Target: carbonyl reductase [NADPH] 1 from *Lygus hesperus*, MPGAPEPLELQVVETLKTNYYALKNVCNALFPLLRPHARVVTLSSIAGHLERMVPGEELRKKFADPDLTEEKLDQLMQDFVRDVKDGSYKEKGWPTVPYTAYAVSKVAASALTRIQHQRFLKDPREDIVINHVHPGYVDTDLVGHQGPLTTDQGAEAPVYAALLPANCKSPRGDFIWHTKEIVDWVNGPCPSAW

Starting binder, a nanobody numbered sequentially along its chain: QVQLVESGGGSVQAGGSLRLSCAASGSGFMVIIMGWYRQAPGKQRELVAAIDFSGSTKYADFVKGRFTISRDNAKNTVYLQMNSLKPEDTAVYYCKASIIPLDGGNRLDDYWGQGTQVTVSS

Every structure here is modelled, and every reported effect on binding is a computed estimate, not a laboratory measurement.

## Mutant 1: S54P

The replacement sits in CDR2 of the binder. Ser54 packs against the target's Arg52 and hydrogen-bonds to it. Scored against the target, S54P is predicted to bring a large gain in affinity, and it becomes the working design. Pro54 gives up the hydrogen bond and rests on Ile46 instead. Nearby, binder Asp52 adds a contact with Ser192, and the backbone of Phe53 now hydrogen-bonds to Arg52, though Phe53 loses Ala47. A likely reason is that nonpolar proline suits the hydrophobic surface of Ile46, but so small a set of changes does not fully explain so large an effect.

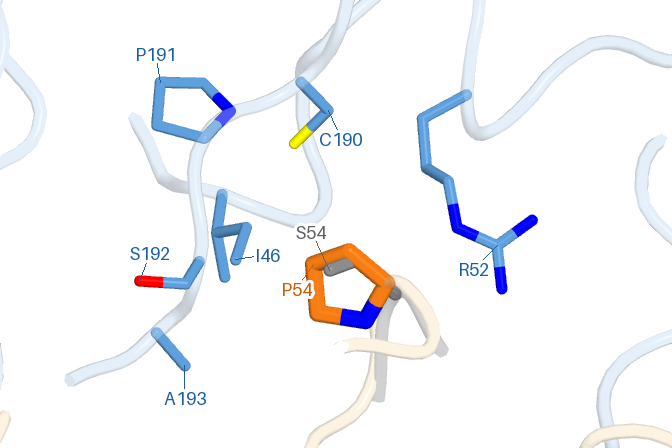
S54P in orange over the old side chain in gray, with the target's Ile46, Arg52 and Cys190 to Ala193 in blue. These views use one predicted model apiece and draw its polar contacts as dashes; only those that persist from model to model count as bonds in the text.

## Mutant 2: D109N and D110Q

Both replacements fall in CDR3 and remove a negative charge. Asp109 only grazes the target's Thr140, while Asp110 lies near Asp139 and Asp141, which carry the same charge. If the pair is tested, it should come out level with the working design, which stays unchanged. In the model, Asn109 hydrogen-bonds to Thr140, and Gln110 has only slight contact with the two aspartates. Removing like charges could be expected to help, yet no net benefit is predicted. The pair cannot show whether two small effects cancel.

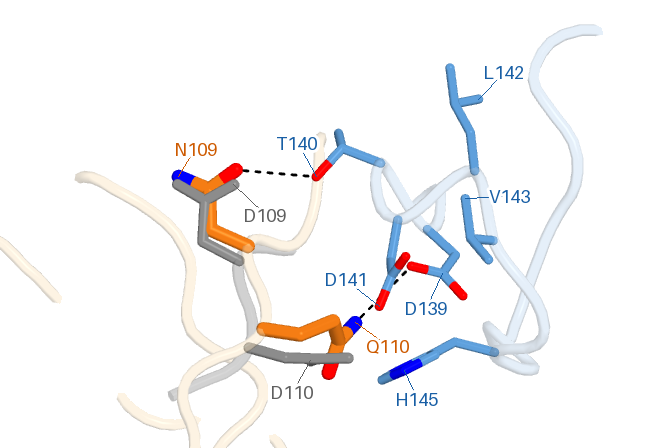
D109N and D110Q beside the target's Asp139, Thr140, Asp141, Leu142, Val143 and His145.

## Mutant 3: K58I

Lys58, in CDR2, packs against Gln146 and Trp194 of the target. The replacement exchanges its long, charged side chain for a shorter, nonpolar one. K58I is evaluated for its effect on binding, and the predicted call is unfavorable, so the working design is kept. Ile58 still packs on Trp194 but no longer reaches Gln146, and framework residue Asn76 loses its contact with Pro98. The probable cause is that isoleucine keeps the hydrophobic part of lysine's role but lacks the length and polarity that suit Gln146.

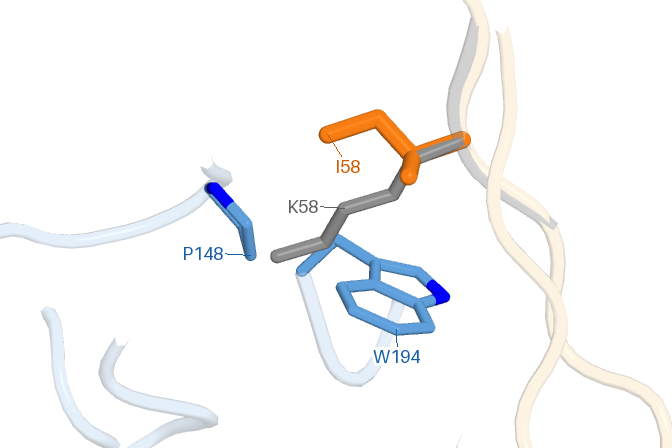
K58I near the target's Pro148 and Trp194, with the old binder laid onto the new pose.

## Mutant 4: D52H

Asp52, in CDR2, packs against Ser192, Ala193 and Trp194, and its side chain hydrogen-bonds to the backbone of Ala193. Histidine is bulkier and lacks the negative charge. The predicted affinity flag for D52H is down, and the mutant is set aside. The binder shifts its pose: His52 touches Tyr137, Ala193 and Trp194, but the hydrogen bond to Ala193 is gone. Some contacts appear elsewhere, including one from Ile33 to Pro148, while Met30 loses Ala47. The loss plausibly reflects the missing hydrogen bond, which the added aromatic contact does not seem to repay.

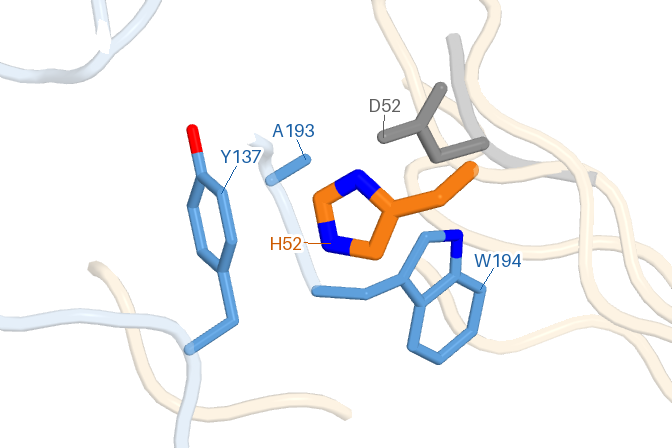
D52H with the target's Tyr137, Ala193 and Trp194, the old binder laid onto the new pose.

## Mutant 5: M30N

Met30, in CDR1, packs against Ala47 and Tyr99 of the target. Asparagine is shorter and polar. Once M30N is introduced, the binder is predicted to become much weaker, and the working design stands. Asn30 contacts Tyr102 instead, and the pose moves. Asp52 loses both Ser192 and its hydrogen bond to the backbone of Ala193, so the disturbance extends beyond the replaced residue. It seems likely that a polar side chain is a poor substitute for methionine against the hydrophobic surface of Ala47 and Tyr99.

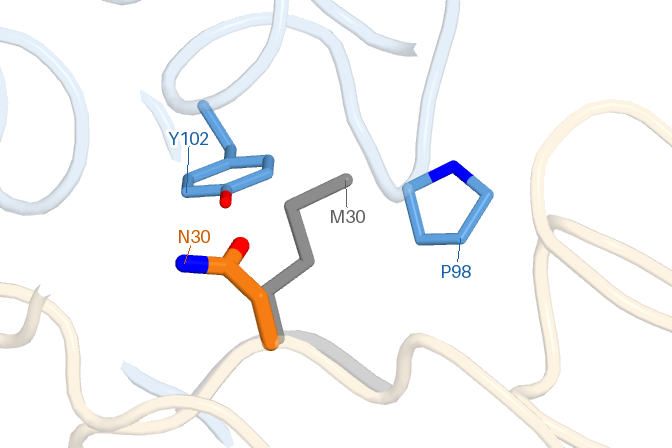
M30N with the target's Pro98 and Tyr102, the old binder laid onto the new pose.

## Mutant 6: D52G and L102F

This mutant combines a CDR2 replacement with one in CDR3. Asp52 has the contacts described above, with Ser192, Ala193 and Trp194, and Leu102 packs on the target's Tyr102. The predicted verdict is a large loss, and neither change is carried forward. The model does not place the mutant reliably, so no new contacts can be described for Gly52 or Phe102. Glycine has no side chain with which to replace aspartate's hydrogen bond, which may contribute, but the pair leaves each replacement's share unknown.

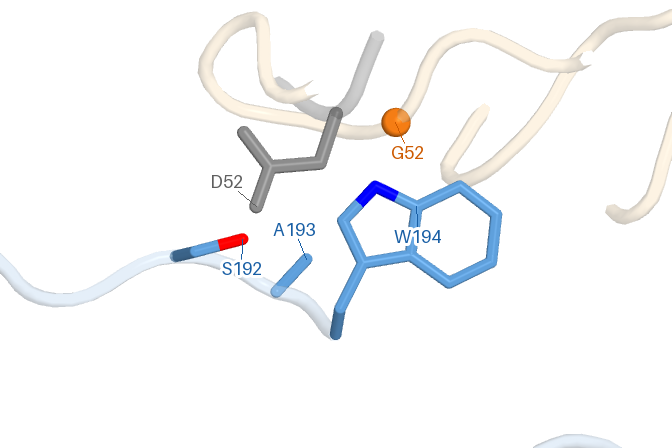
D52G, one of the two replacements, with the target's Ser192, Ala193 and Trp194.

## Mutant 7: P54S and I99M

Here the CDR2 proline returns to serine, while Ile99 in CDR3 becomes methionine. Pro54 packs on Ile46; Ile99 has no consistent contact with the target. Scored against the target, the pair shows a large predicted loss in affinity, and Pro54 remains in the working design. Ser54 recovers its packing and hydrogen bond with Arg52, and Met99, like Ile99, finds no lasting partner. Ile33 and Ala50 even gain contacts, with Ala193 and Trp194 respectively. The contacts therefore do not explain the drop. It agrees with the effect of S54P, but I99M may also contribute.

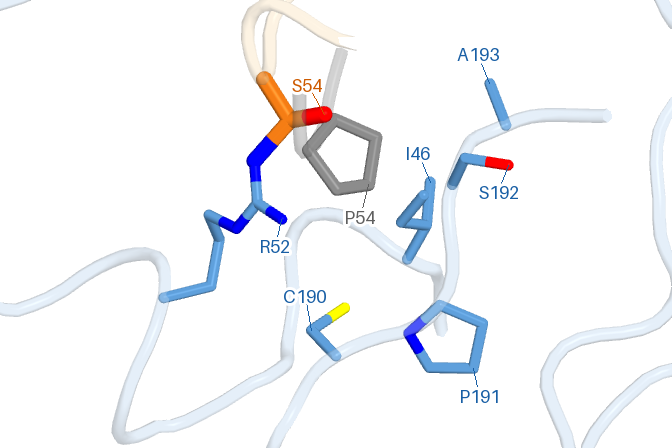
P54S, one of the two replacements, with the target's Ile46, Arg52 and Cys190 to Ala193.

## Mutant 8: N106G

Asn106, in CDR3, packs on Tyr137 of the target. Its side chain hydrogen-bonds to the backbone of Gly136, and its own backbone pairs with that of Val138. Glycine removes the side chain altogether. If N106G is tested, it should come out behind the working design, which is retained. Gly106 keeps only marginal contact with Gly136, Tyr137 and Val138. The simplest inference is that the lost amide matters, since glycine cannot make the side-chain hydrogen bond to Gly136.

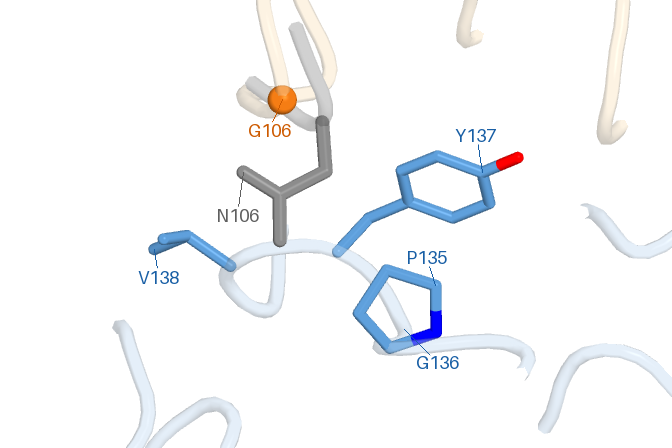
N106G beside the target's Pro135, Gly136, Tyr137 and Val138.

## Mutant 9: I100F

Ile100, in CDR3, packs on the target's Tyr137. Phenylalanine is larger and aromatic. I100F is evaluated for its effect on binding, and the predicted call is neutral; the working design does not change. Phe100 keeps Tyr137 and adds Tyr102. The extra aromatic contact brings no predicted advantage, which suggests that isoleucine already supplies enough hydrophobic surface here.

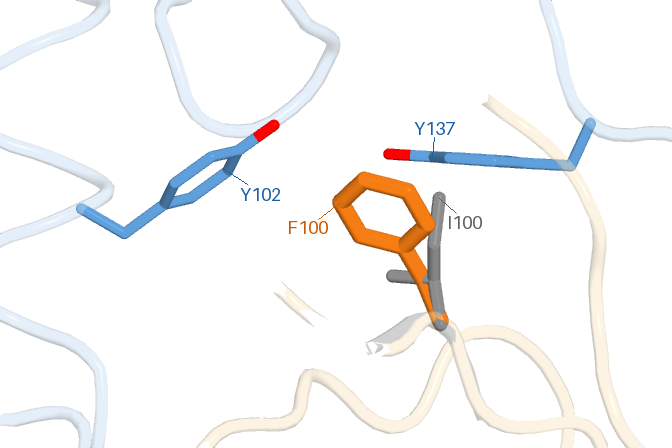
I100F with the target's Tyr102 and Tyr137.

## Mutant 10: L102N and R107Y

Both replacements are in CDR3. Leu102 packs on the target's Tyr102, and Arg107 packs on Thr140. The first change makes a hydrophobic side chain polar; the second trades a positive charge for an aromatic ring. The predicted affinity flag for the pair is down, and it is not adopted. Asn102 has no stable contact, whereas Tyr107 turns to Val138 and His145. Framework residue Asn76 also loses Pro98. Polar asparagine probably suits Tyr102 less well than leucine does, but the pair does not show which replacement costs more.

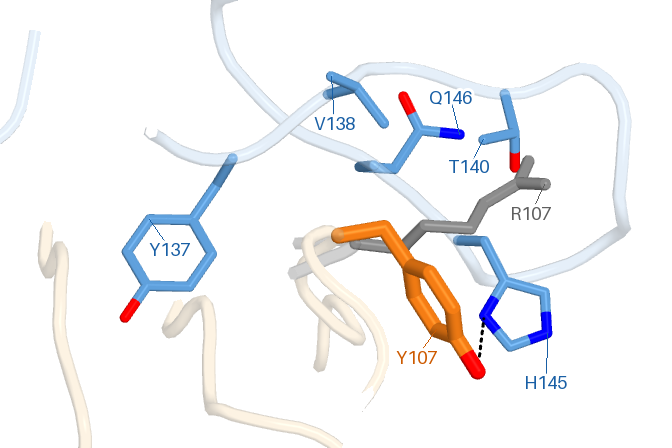
R107Y, one of the two replacements, near the target's Tyr137, Val138, Thr140, His145 and Gln146.

## Mutant 11: I33F and D109Y

The first replacement is in CDR1, where Ile33 packs on Trp194 of the target. The second is in CDR3, where Asp109 only brushes Thr140. Once both are introduced, the binder is predicted to become tighter, and the pair joins S54P in the working design. Phe33 packs on Pro148, Ala193 and Trp194, and Ala50 gains Trp194, while Asn76 loses Pro98. Tyr109 touches Thr140 as lightly as aspartate did. The larger aromatic side chain at position 33 is the likelier source of the gain, although the two effects are not separated.

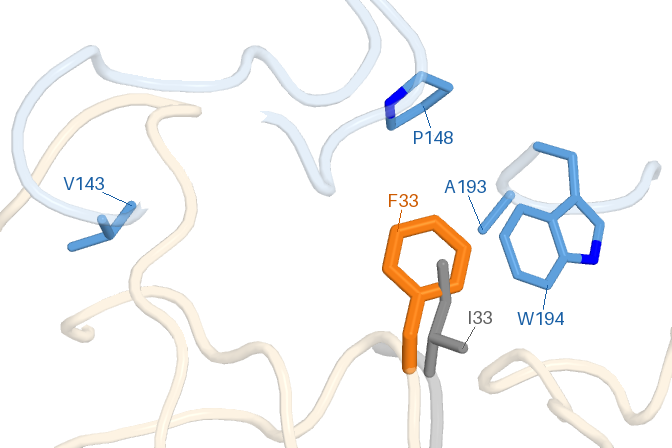
I33F, one of the two replacements, with the target's Val143, Pro148, Ala193 and Trp194.

## Mutant 12: M30E

The replacement returns to Met30 in CDR1, which packs on Ala47 and Tyr99. Glutamate is of similar length but negatively charged. The predicted verdict is a large loss, and methionine stays. No reliable placement emerges for Glu30, so its contacts remain unknown. As with M30N, the likely problem is polarity: a charged side chain is poorly matched to a hydrophobic contact.

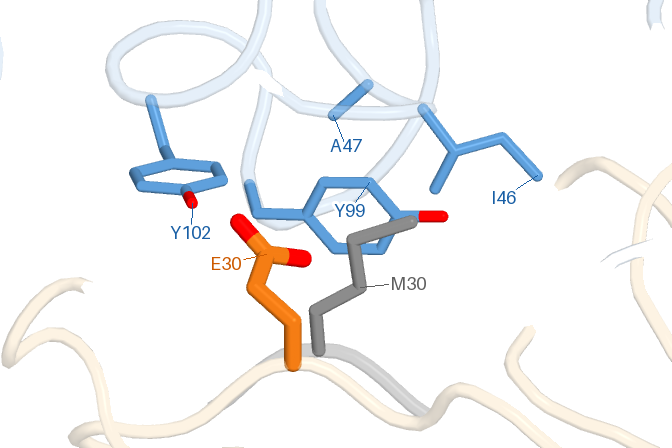
M30E laid onto the earlier design's pose, with the target's Ile46, Ala47, Tyr99 and Tyr102.

## Mutant 13: N106Q

Asn106 now packs on Pro135 and Tyr137, with its side-chain hydrogen bond to the backbone of Gly136 and its backbone pairing with Val138. Glutamine keeps the amide on a longer side chain. Scored against the target, N106Q shows no predicted change in affinity, and asparagine is kept. Gln106 hydrogen-bonds to the backbone of Pro135, Gly136 and Gly154 and preserves the pairing with Val138, but loses its packing on Tyr137. Together with N106G, this suggests that the amide matters more than the exact length.

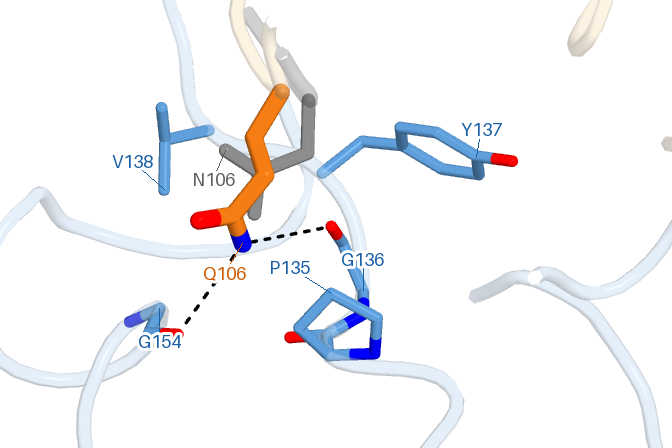
N106Q with the target's Pro135, Gly136, Tyr137, Val138 and Gly154.

## Mutant 14: D52S and S98G

Asp52, in CDR2, still packs on Ser192, Ala193 and Trp194 and hydrogen-bonds to the backbone of Ala193. Ser98, in CDR3, has no consistent target contact. If the pair is tested, it should come out far behind the working design, which is unchanged. The model gives no trustworthy arrangement for Ser52 or Gly98. Serine is smaller and uncharged, so it may not replace aspartate's contacts, but S98G could share the blame.

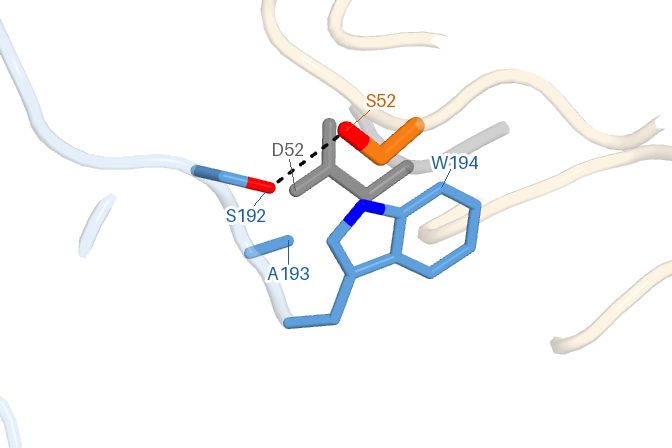
D52S, one of the two replacements, with the target's Ser192, Ala193 and Trp194.

## Mutant 15: V31P

Val31, in CDR1, has no lasting contact with the target. Proline is also nonpolar. V31P is evaluated for its effect on binding, and the predicted call is favorable; it enters the working design. Pro31 just reaches Tyr99, and Asn76 regains its packing on Pro98. These are modest changes, and the contacts alone do not account clearly for the gain.

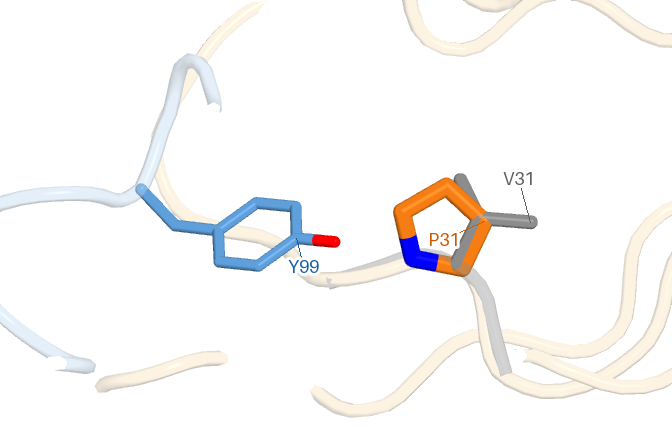
V31P beside the target's Tyr99.

## Mutant 16: R107Y

This replacement, seen earlier alongside L102N, is now made alone. Arg107, in CDR3, packs on Thr140 of the target. The predicted affinity flag is sharply down, and arginine is retained. Tyr107 has no dependable modelled position, so the contacts it might make are unknown. One possible reason is the lost positive charge, since Thr140 lies between two acidic residues, Asp139 and Asp141.

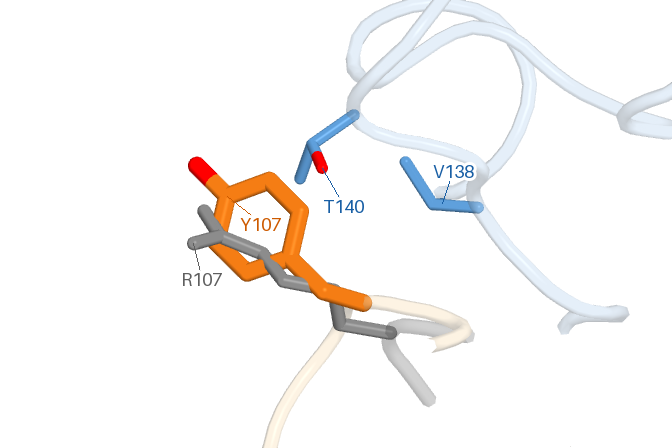
R107Y laid onto the earlier design's pose, with the target's Val138 and Thr140.

## Mutant 17: I100L

Ile100 packs on Tyr137 from CDR3, and leucine is similar in size and equally nonpolar. Once I100L is introduced, the binder is predicted to become neither tighter nor weaker, and isoleucine stays. Leu100 keeps Tyr137. Met30 gains Tyr102, while Leu108 loses Pro148. The close chemical match probably explains the level result.

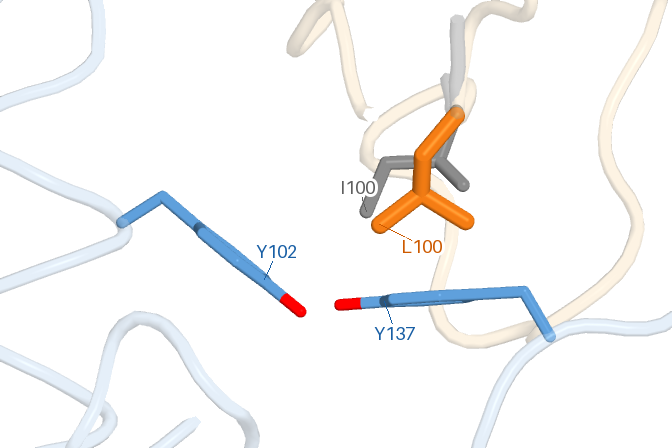
I100L with the target's Tyr102 and Tyr137.

## Final design and what the target favors

The best design overall carries V31P, I33F, S54P and D109Y, and its predicted binding is far stronger than that of the starting nanobody: QVQLVESGGGSVQAGGSLRLSCAASGSGFMPIFMGWYRQAPGKQRELVAAIDFPGSTKYADFVKGRFTISRDNAKNTVYLQMNSLKPEDTAVYYCKASIIPLDGGNRLYDYWGQGTQVTVSS

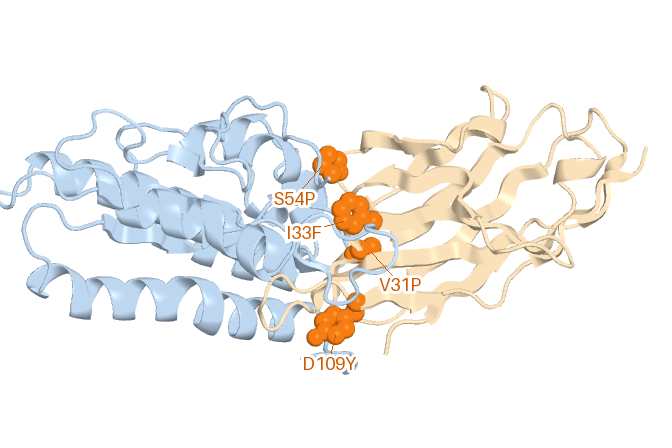
The whole final complex, with the target in pale blue, the binder in pale orange and the changed side chains as orange spheres.

The predictions favor a binder that meets this target with hydrophobic side chains at its centre and a few well-placed polar ones. Position 30 wants methionine against Ala47 and Tyr99; both polar replacements are costly. Position 33 appears to favor a large aromatic side chain against Pro148, Ala193 and Trp194, though that evidence comes with D109Y. Position 100 needs a hydrophobic side chain for Tyr137 and tolerates isoleucine, leucine or phenylalanine.

Among the polar positions, Asp52 is best kept for its contact with Ala193: histidine alone weakens the prediction, while glycine and serine fail only in combination with other changes. Position 106 wants an amide facing the backbone around Gly136, and either asparagine or glutamine serves. Arg107 should stay near Thr140, and Lys58 is preferable to isoleucine beside Trp194.

Proline is favored at positions 31 and 54, for reasons the contacts only partly reveal. Easing the like charges near Asp139 brings no predicted gain. The main things to avoid are polar side chains at position 30, loss of the side chain at 106, and tyrosine at 107.